Editing a nanobody against ADP-ribose pyrophosphatase

The target, ADP-ribose pyrophosphatase from Gammaproteobacteria: MRKTLQKTFSQSDVNILSEKTCYSGFLKIKQFQLKCRLFQGGWSEVFTRELVLRTPGVGVLLYDSKLDKLLMIEQFRIGCLQDDQNGPWALELVAGLIEDGEGSADVARREAEEEAGITLNRLISVCEYYNSPGASSEKLSIYCALIDLSNIEEGIFGLASEAENIRSIIIDRSTAEAAVQSGQINNAMSIIAIQWLALNLHELQHDQ

The starting nanobody: EVQLVESGGGLVQAGGSLRLSCVASGITLSTYYVAWYRQPPGNERDWVATIFYEATFYADSVKGRFTVSRDNAKNTLYLQMNSLEPEDTATYYCWDGSRDIWGQGTLVTVSS

A model of the two together, with the target as the first chain:
Amino acid sequence: MRKTLQKTFSQSDVNILSEKTCYSGFLKIKQFQLKCRLFQGGWSEVFTRELVLRTPGVGVLLYDSKLDKLLMIEQFRIGCLQDDQNGPWALELVAGLIEDGEGSADVARREAEEEAGITLNRLISVCEYYNSPGASSEKLSIYCALIDLSNIEEGIFGLASEAENIRSIIIDRSTAEAAVQSGQINNAMSIIAIQWLALNLHELQHDQ
Amino acid sequence: EVQLVESGGGLVQAGGSLRLSCVASGITLSTYYVAWYRQPPGNERDWVATIFYEATFYADSVKGRFTVSRDNAKNTLYLQMNSLEPEDTATYYCWDGSRDIWGQGTLVTVSS
Repeated sequence: MRKTLQKTFSQSDVNILSEKTCYSGFLKIKQFQLKCRLFQGGWSEVFTRELVLRTPGVGVLLYDSKLDKLLMIEQFRIGCLQDDQNGPWALELVAGLIEDGEGSADVARREAEEEAGITLNRLISVCEYYNSPGASSEKLSIYCALIDLSNIEEGIFGLASEAENIRSIIIDRSTAEAAVQSGQINNAMSIIAIQWLALNLHELQHDQ
Repeated sequence: EVQLVESGGGLVQAGGSLRLSCVASGITLSTYYVAWYRQPPGNERDWVATIFYEATFYADSVKGRFTVSRDNAKNTLYLQMNSLEPEDTATYYCWDGSRDIWGQGTLVTVSS
């Protein structure tokens, strides 16, 4: 019986022999030759892994606890192109990439102003996670911000020069929960945030 | 004027040490993936060392002798090279993974 969760190996148990760039365009893909410690003892033979290098990102769940409503966004996502049930436009959190020299909370504040026209005050840390660790370095941070949506209108945002076209959407929290259940909201960041909100609803509605 | 500028190269005797610097200007040096590479005369560019978030990784040929580090306040990446060997002779380049930008290189010559 385990008393605490503890991993067997760490960074010292991997030996990187070489790395090279396989592709460098919009995506950057590195190929590594490496060895790892084996659970049964010793080191593995040399093997190859490919890694998509991804800038870390942040999302912020915009919640009005008084109205029990969320502000979310809709935009085109190439990764959903094949989805004939929900199509390639995703319903997501306000989100952005962490640029060099920025902290994740600073990005959450900046993106809320840019994508929704909202100035954030207090941020609540939800979690930090690897989105697809088998092939990607993408690490995402999620925040929740308590906001006042009573005078906020849905709008169109984004930079045309970057082919960015974003629609903001104000929806009931319960509608978002049902959309997660039905698969209409189908990206990990949004699912995690909405489910976290459901688990913490009592605390958020009493925490003034 | 976005650029990476390496410095600190030169001629050194085997067993000696050098510290290379790579200063970024016009941009903030990548906070998640920066690396050193080297190109020996007449050969392909080889990976030397990487800072990946807070973790550091080294090619086998330099492990234990080279140390990569960064100073964010100075917007600079460093490579401390100790116990230098003639086979370390190469032009050393830094690379910024956020913007896919290379420096111009600094030559290190290790004489026996």

The site on the target spans strands carrying V14 through T21, S24, K28, K30, F32 and L51, and loops carrying Q11, L53 through P56, D100, G101, S137 and E138. Numbering is sequential along each chain, not by an antibody scheme, and both chains have a D100.

All structures and binding effects described here are computed, and none is measured in a laboratory. Each mutant is made from the current lead, the best nanobody so far, which at first is the starting sequence.

Problem: In CDR1, Y32 rests against target R54, T55 and P56, while F52 in CDR2 covers target L51, L53 and S137. What does Y32G/F52G do?

Solution: It is predicted to weaken binding greatly and is discarded. The model finds no reliable placement for this mutant. Glycine removes both rings and loosens the backbone, which probably explains the loss, though neither edit is tested alone.

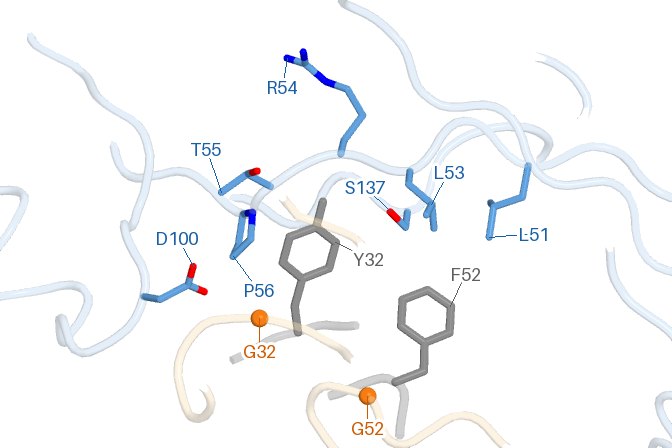
Y32G/F52G is laid onto the earlier pose near target L51, L53, R54, T55, P56 and S137, with old side chains gray, new ones orange and target residues blue. Throughout, dashed lines are the polar contacts of just the one model drawn; some don't hold up in repeat predictions, and the text doesn't count them.

Problem: T28 in CDR1 lies against target D100, and binder F52 against target L51, L53 and S137. How does T28V/F52L fare?

Solution: Predicted binding is far weaker, so the starting design stays. No trustworthy pose emerges. Valine lacks a hydroxyl that may suit an acidic neighbor, and leucine may fill the ring's space poorly; either could be responsible.

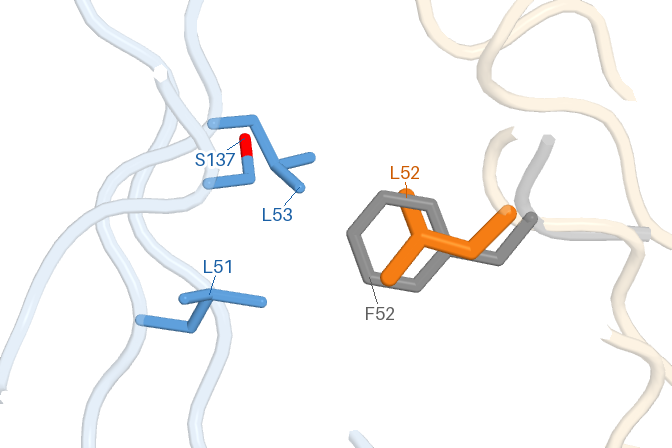
F52L is shown with target L51, L53 and S137.

Problem: Binder Y32 lines the target's R54 to P56 loop. Its neighbor Y33 hydrogen-bonds to target E19 and contacts K30 and L53. What follows from Y32D/Y33F?

Solution: The pair is predicted to weaken binding severely and is dropped. The bound arrangement is uncertain. Plausibly, aspartate is too short and polar to replace a ring, or phenylalanine misses the hydroxyl that reaches target E19.

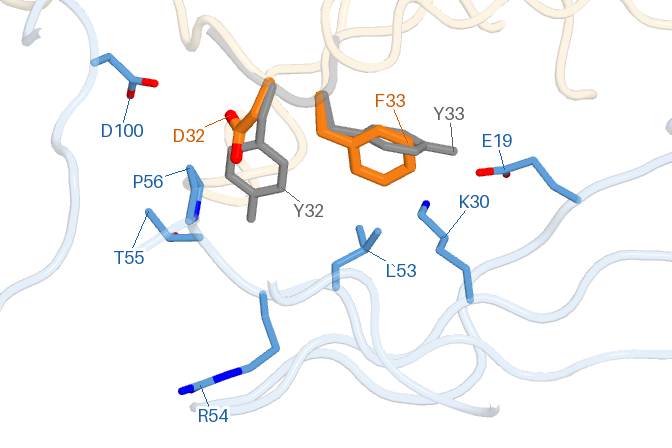
Y32D/Y33F is laid onto the earlier pose beside target E19, K30 and L53 through P56.

Problem: W95 in CDR3 sits against target K28, K30 and L53. What happens with W95E?

Solution: This edit is predicted to strengthen binding, and the mutant becomes the current lead. E95 gives up the ring's contacts and forms a salt bridge with target K30. Elsewhere, binder T50 gains a hydrogen bond to target E19 as binder Y37 loses one. Target D100 loses its bond to binder S98, but also its close approach to the like-charged binder D96. An acid likely suits the lysine-rich patch better than a bulky ring does.

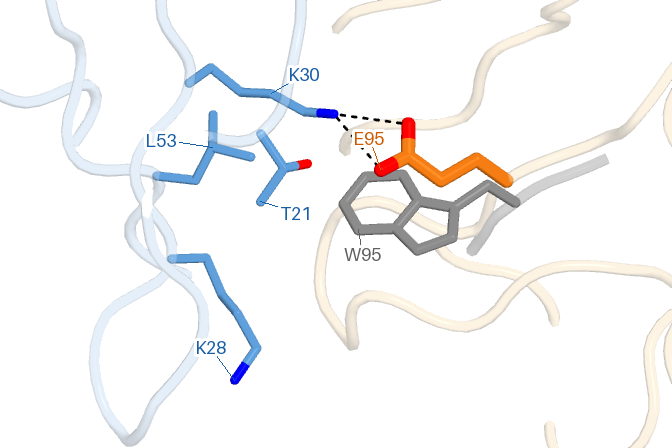
W95E is shown with target T21, K28, K30 and L53.

Problem: Binder Y33 engages target E19, K30 and L53, and R99 in CDR3 forms a salt bridge with target D100. What is the effect of Y33P/R99K?

Solution: A large loss of binding is predicted, and the current lead stands. The mutant cannot be placed with confidence. Proline is the likelier culprit, since it removes the ring and constrains the backbone while lysine keeps the charge, but this mutant cannot separate them.

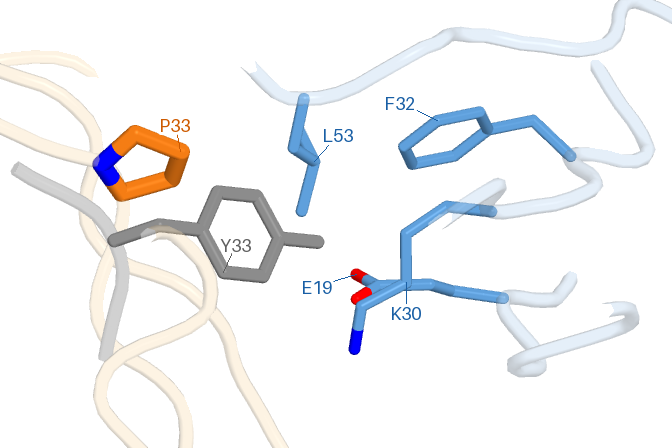
Y33P is shown with target E19, K30, F32 and L53.

Problem: L29 in CDR1 only grazes target D100. What does L29I change?

Solution: Predicted binding stays about level, and the edit is not kept. I29 has no lasting target contact, and binder T31 loses its hydrogen bonds to target D100. Swapping similar hydrophobic residues at the interface edge probably matters little.

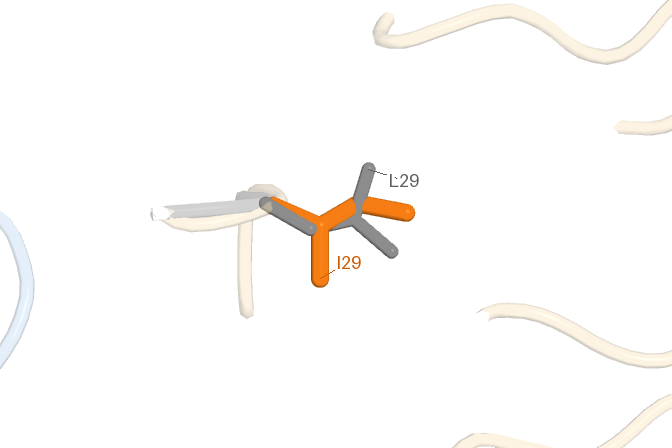
L29I is shown with no target residue close enough to draw.

Problem: S98 in CDR3 makes only glancing contact with target K28. How does S98T compare?

Solution: It is predicted to strengthen binding and joins W95E in the current lead. T98 settles against target L53 and T55, although binder Y32 loses its packing against target R54. Threonine's extra methyl group probably fills a small gap.

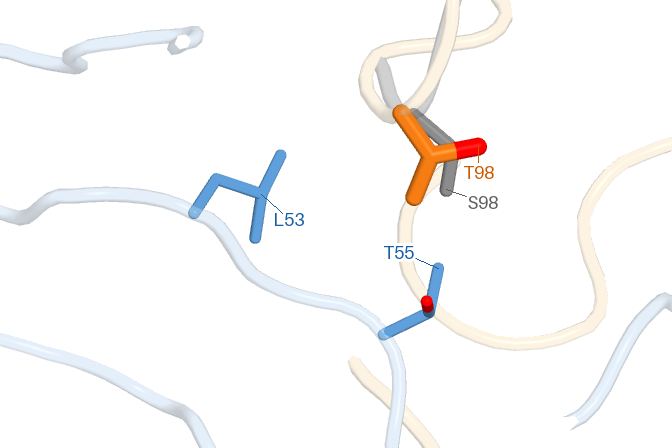
S98T is shown with target L53 and T55.

Problem: T31 in CDR1 hydrogen-bonds to target D100 through its backbone and side chain. What comes of T31N?

Solution: Binding is predicted to be essentially unchanged, so T31 stays. N31 holds no steady contact, while framework Y37 gains contact with target E19. As with L29I, losing these bonds costs little, perhaps because water can replace them.

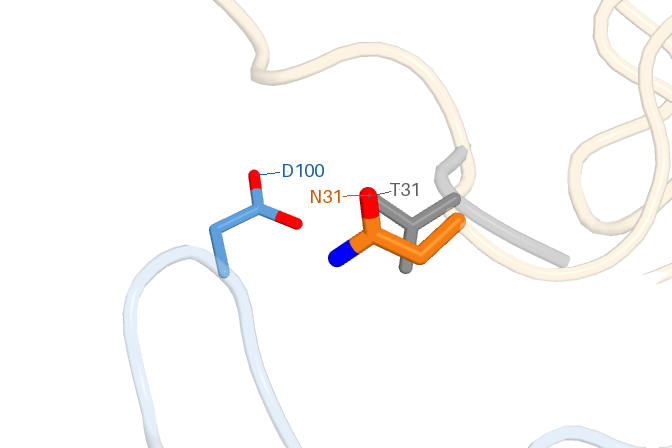
T31N is shown with target D100.

Problem: T50 in CDR2 hydrogen-bonds to target E19, and binder R99 pairs with target D100. What does T50H/R99K do?

Solution: Together the edits are predicted to strengthen binding, and both enter the current lead. H50 keeps the hydrogen bond and K99 the salt bridge, while binder F57 gains contact with target Q11 and V14. The nanobody may sit more snugly, but neither edit can be credited alone.

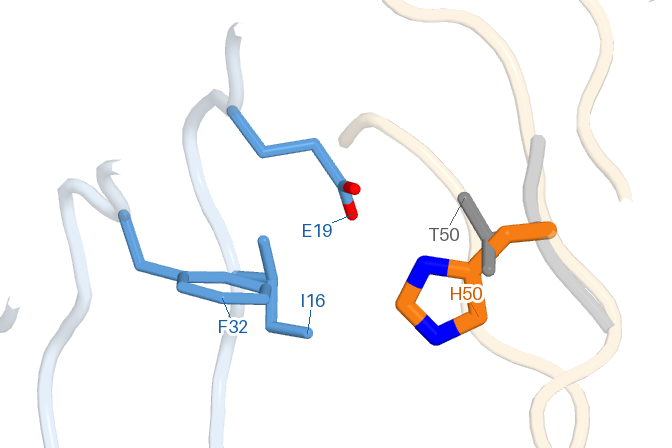
T50H is shown with target I16, E19 and F32.

Problem: In CDR2, F52 covers target L51, L53 and S137, and Y53 brushes target P56. How does F52Y/Y53R turn out?

Solution: The mutant is predicted to weaken binding sharply and is set aside. Y52 retains only target S137, R53 lands near the positive target K139, and binder F57 leaves target V14. A hydroxyl in a hydrophobic patch and charge repulsion could each contribute.

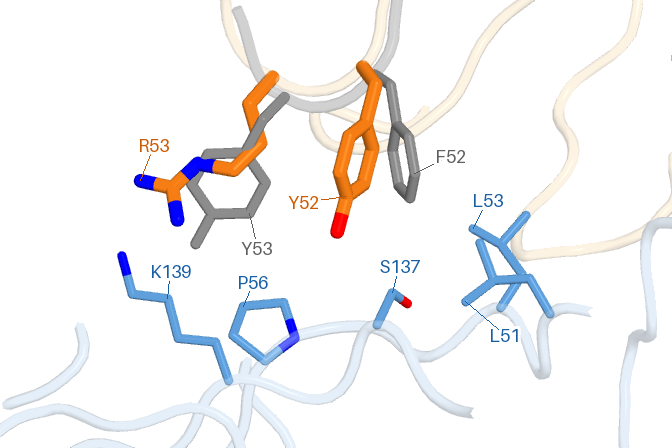
F52Y/Y53R is shown with target L51, L53, P56, S137 and K139.

Problem: S30 in CDR1 scarcely reaches target D100, while binder F52 rests on target L51, L53 and S137. What about S30D/F52L?

Solution: Weaker binding is predicted, and neither edit is kept. D30 has no stable contact, L52 only skims the target leucines, and binder T31 loses its bonds to target D100, though binder H50 gains contact with target F32. Looser packing is a likely cause, but an added acid near target D100 may also hurt.

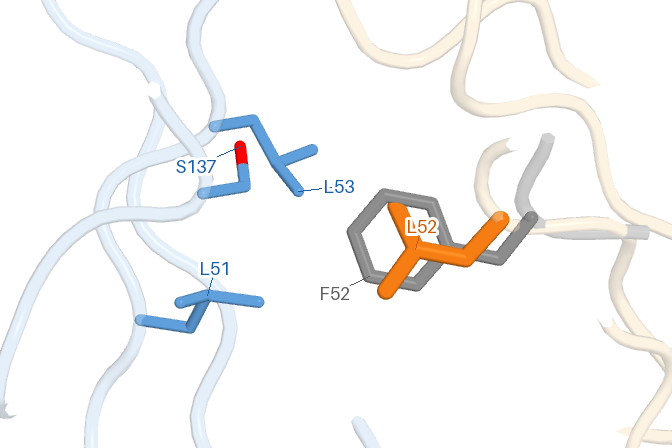
F52L is shown beside target L51, L53 and S137.

Problem: G97 in CDR3 lies just within reach of target K28 and L53. What does G97D bring?

Solution: It is predicted to weaken binding greatly, so glycine remains. D97 makes only faint contact with target K28, K30 and L53 and forms no salt bridge, and binder F57 loses target V14. The contacts do not explain so large a drop; the loop may need glycine's small size or flexibility.

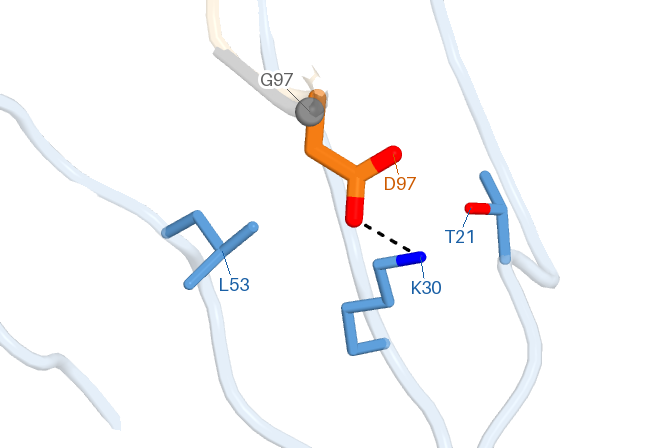
G97D is shown with target T21, K30 and L53.

Problem: Binder E95 pairs with target K30, and binder T98 sits against target L53 and T55. How does E95W/T98Y fare?

Solution: Predicted binding falls steeply, and the current lead holds. W95 touches target K30 without a salt bridge, and Y98 meets target K28 and T55 but not L53. Binder Y37 also loses its hydrogen bond to target K30. Lost charge pairing and crowding are both plausible causes.

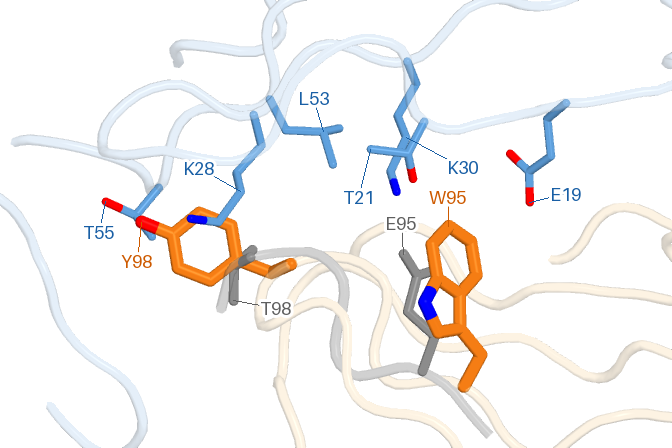
E95W/T98Y is shown with target E19, T21, K28, K30, L53 and T55.

Problem: The binder's own D100, in CDR3, hydrogen-bonds to target S24 and lies against S24 and K28. What results from D100W?

Solution: The edit is predicted to weaken binding and is dropped. W100 spreads across target T21, S24 and K28 but loses the hydrogen bond. Broader contact apparently cannot make up for that bond and a negative charge near a lysine.

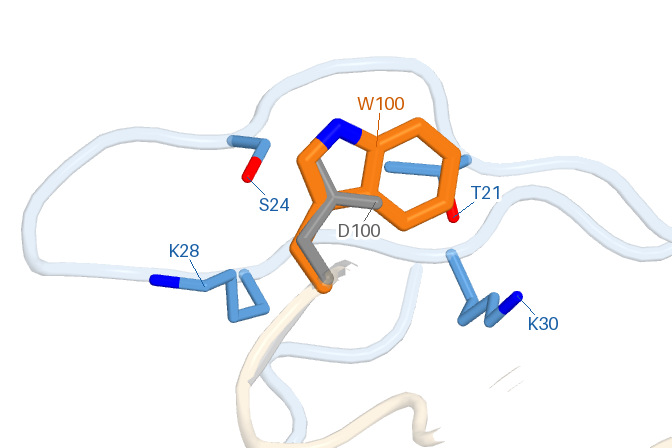
Binder D100W is shown with target T21, S24, K28 and K30.

Problem: Binder E95 forms its salt bridge with target K30. What does E95W do alone?

Solution: Restoring tryptophan is predicted to weaken binding greatly, so E95 stays. W95 merely leans on target K30, and binder F57 loses target V14. This supports the value of the charge pair and shows that a large loss can occur without T98Y.

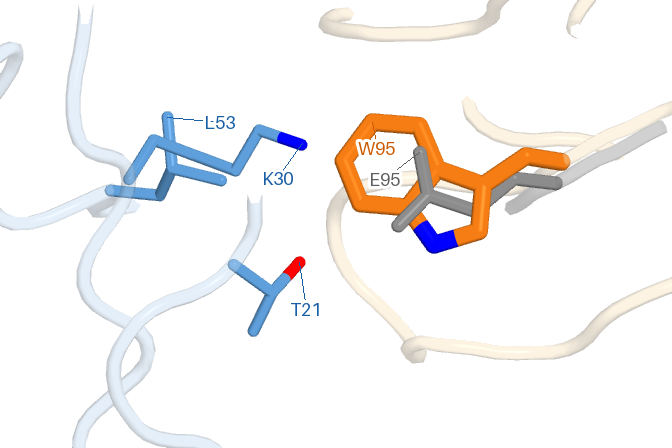
E95W is shown with target T21, K30 and L53.

Problem: Binder Y33 hydrogen-bonds to target E19 and rests against K30 and L53. What is the effect of Y33R?

Solution: Much weaker binding is predicted, and tyrosine is retained. R33 forms a salt bridge with target E19, but sits near the positive target K30 and gives up the ring's packing. Repulsion and lost packing probably outweigh the new bridge.

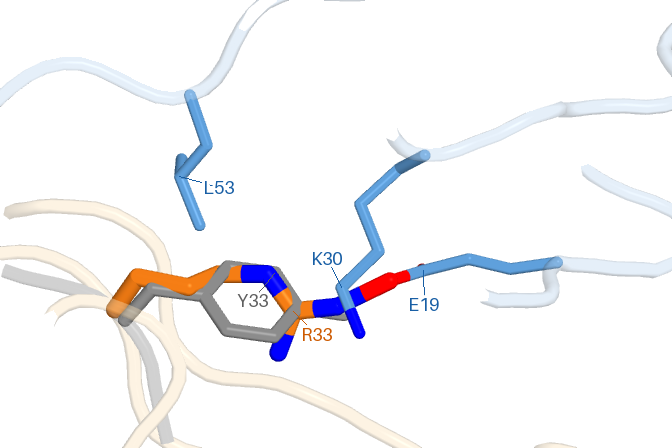
Y33R is shown with target E19, K30 and L53.

Problem: Binder H50 hydrogen-bonds to target E19, and binder E95 pairs with target K30. What happens with H50T/E95W?

Solution: The pair is predicted to weaken binding by a wide margin, leaving the current lead in place. T50 still bonds to target E19, but W95 lacks the salt bridge and binder F57 loses target Q11 and V14. E95W alone already gives a large drop, so the share of H50T is unclear.

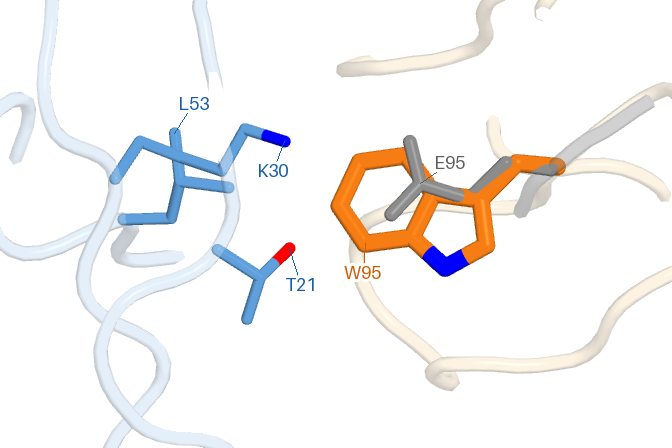
E95W is shown beside target T21, K30 and L53.

The best design overall is T50H/W95E/S98T/R99K. Its interface is modelled with confidence, and it is predicted to bind far more strongly than the starting nanobody.

Its sequence: EVQLVESGGGLVQAGGSLRLSCVASGITLSTYYVAWYRQPPGNERDWVAHIFYEATFYADSVKGRFTVSRDNAKNTLYLQMNSLEPEDTATYYCEDGTKDIWGQGTLVTVSS

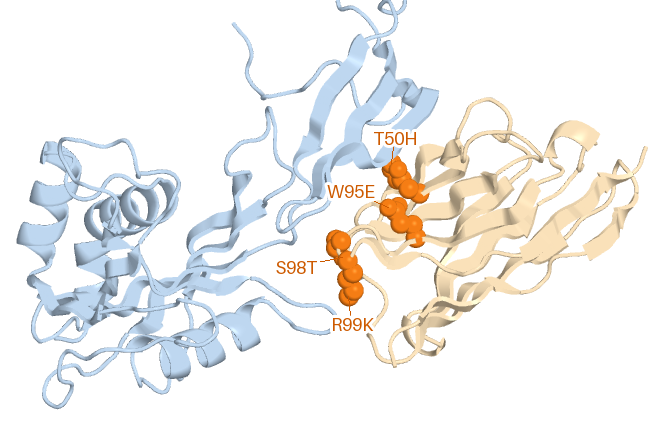
The whole final complex is shown with the target pale blue, the binder pale orange and the side chains of T50H/W95E/S98T/R99K as orange spheres.

What does this target want from a binder? The predictions most clearly favor glutamate at binder position 95, facing target K30. They also favor threonine at 98 against target L53 and T55, glycine at 97, and aspartate at 100 beside target S24 and K28. Binder H50 and K99, facing target E19 and D100, are supported as a pair.

Aromatic rings appear to carry much of the rest: binder Y33 at target E19, K30 and L53, binder F52 on the target leucines, and binder Y32 along target R54 to P56, although the evidence for the last two comes from paired edits. Binder positions 29 and 31 tolerate the modest swaps tried. The predictions argue against stripping those rings, putting tryptophan in place of the acids at 95 and 100, and placing positive charge beside target K30 or, less certainly, K139.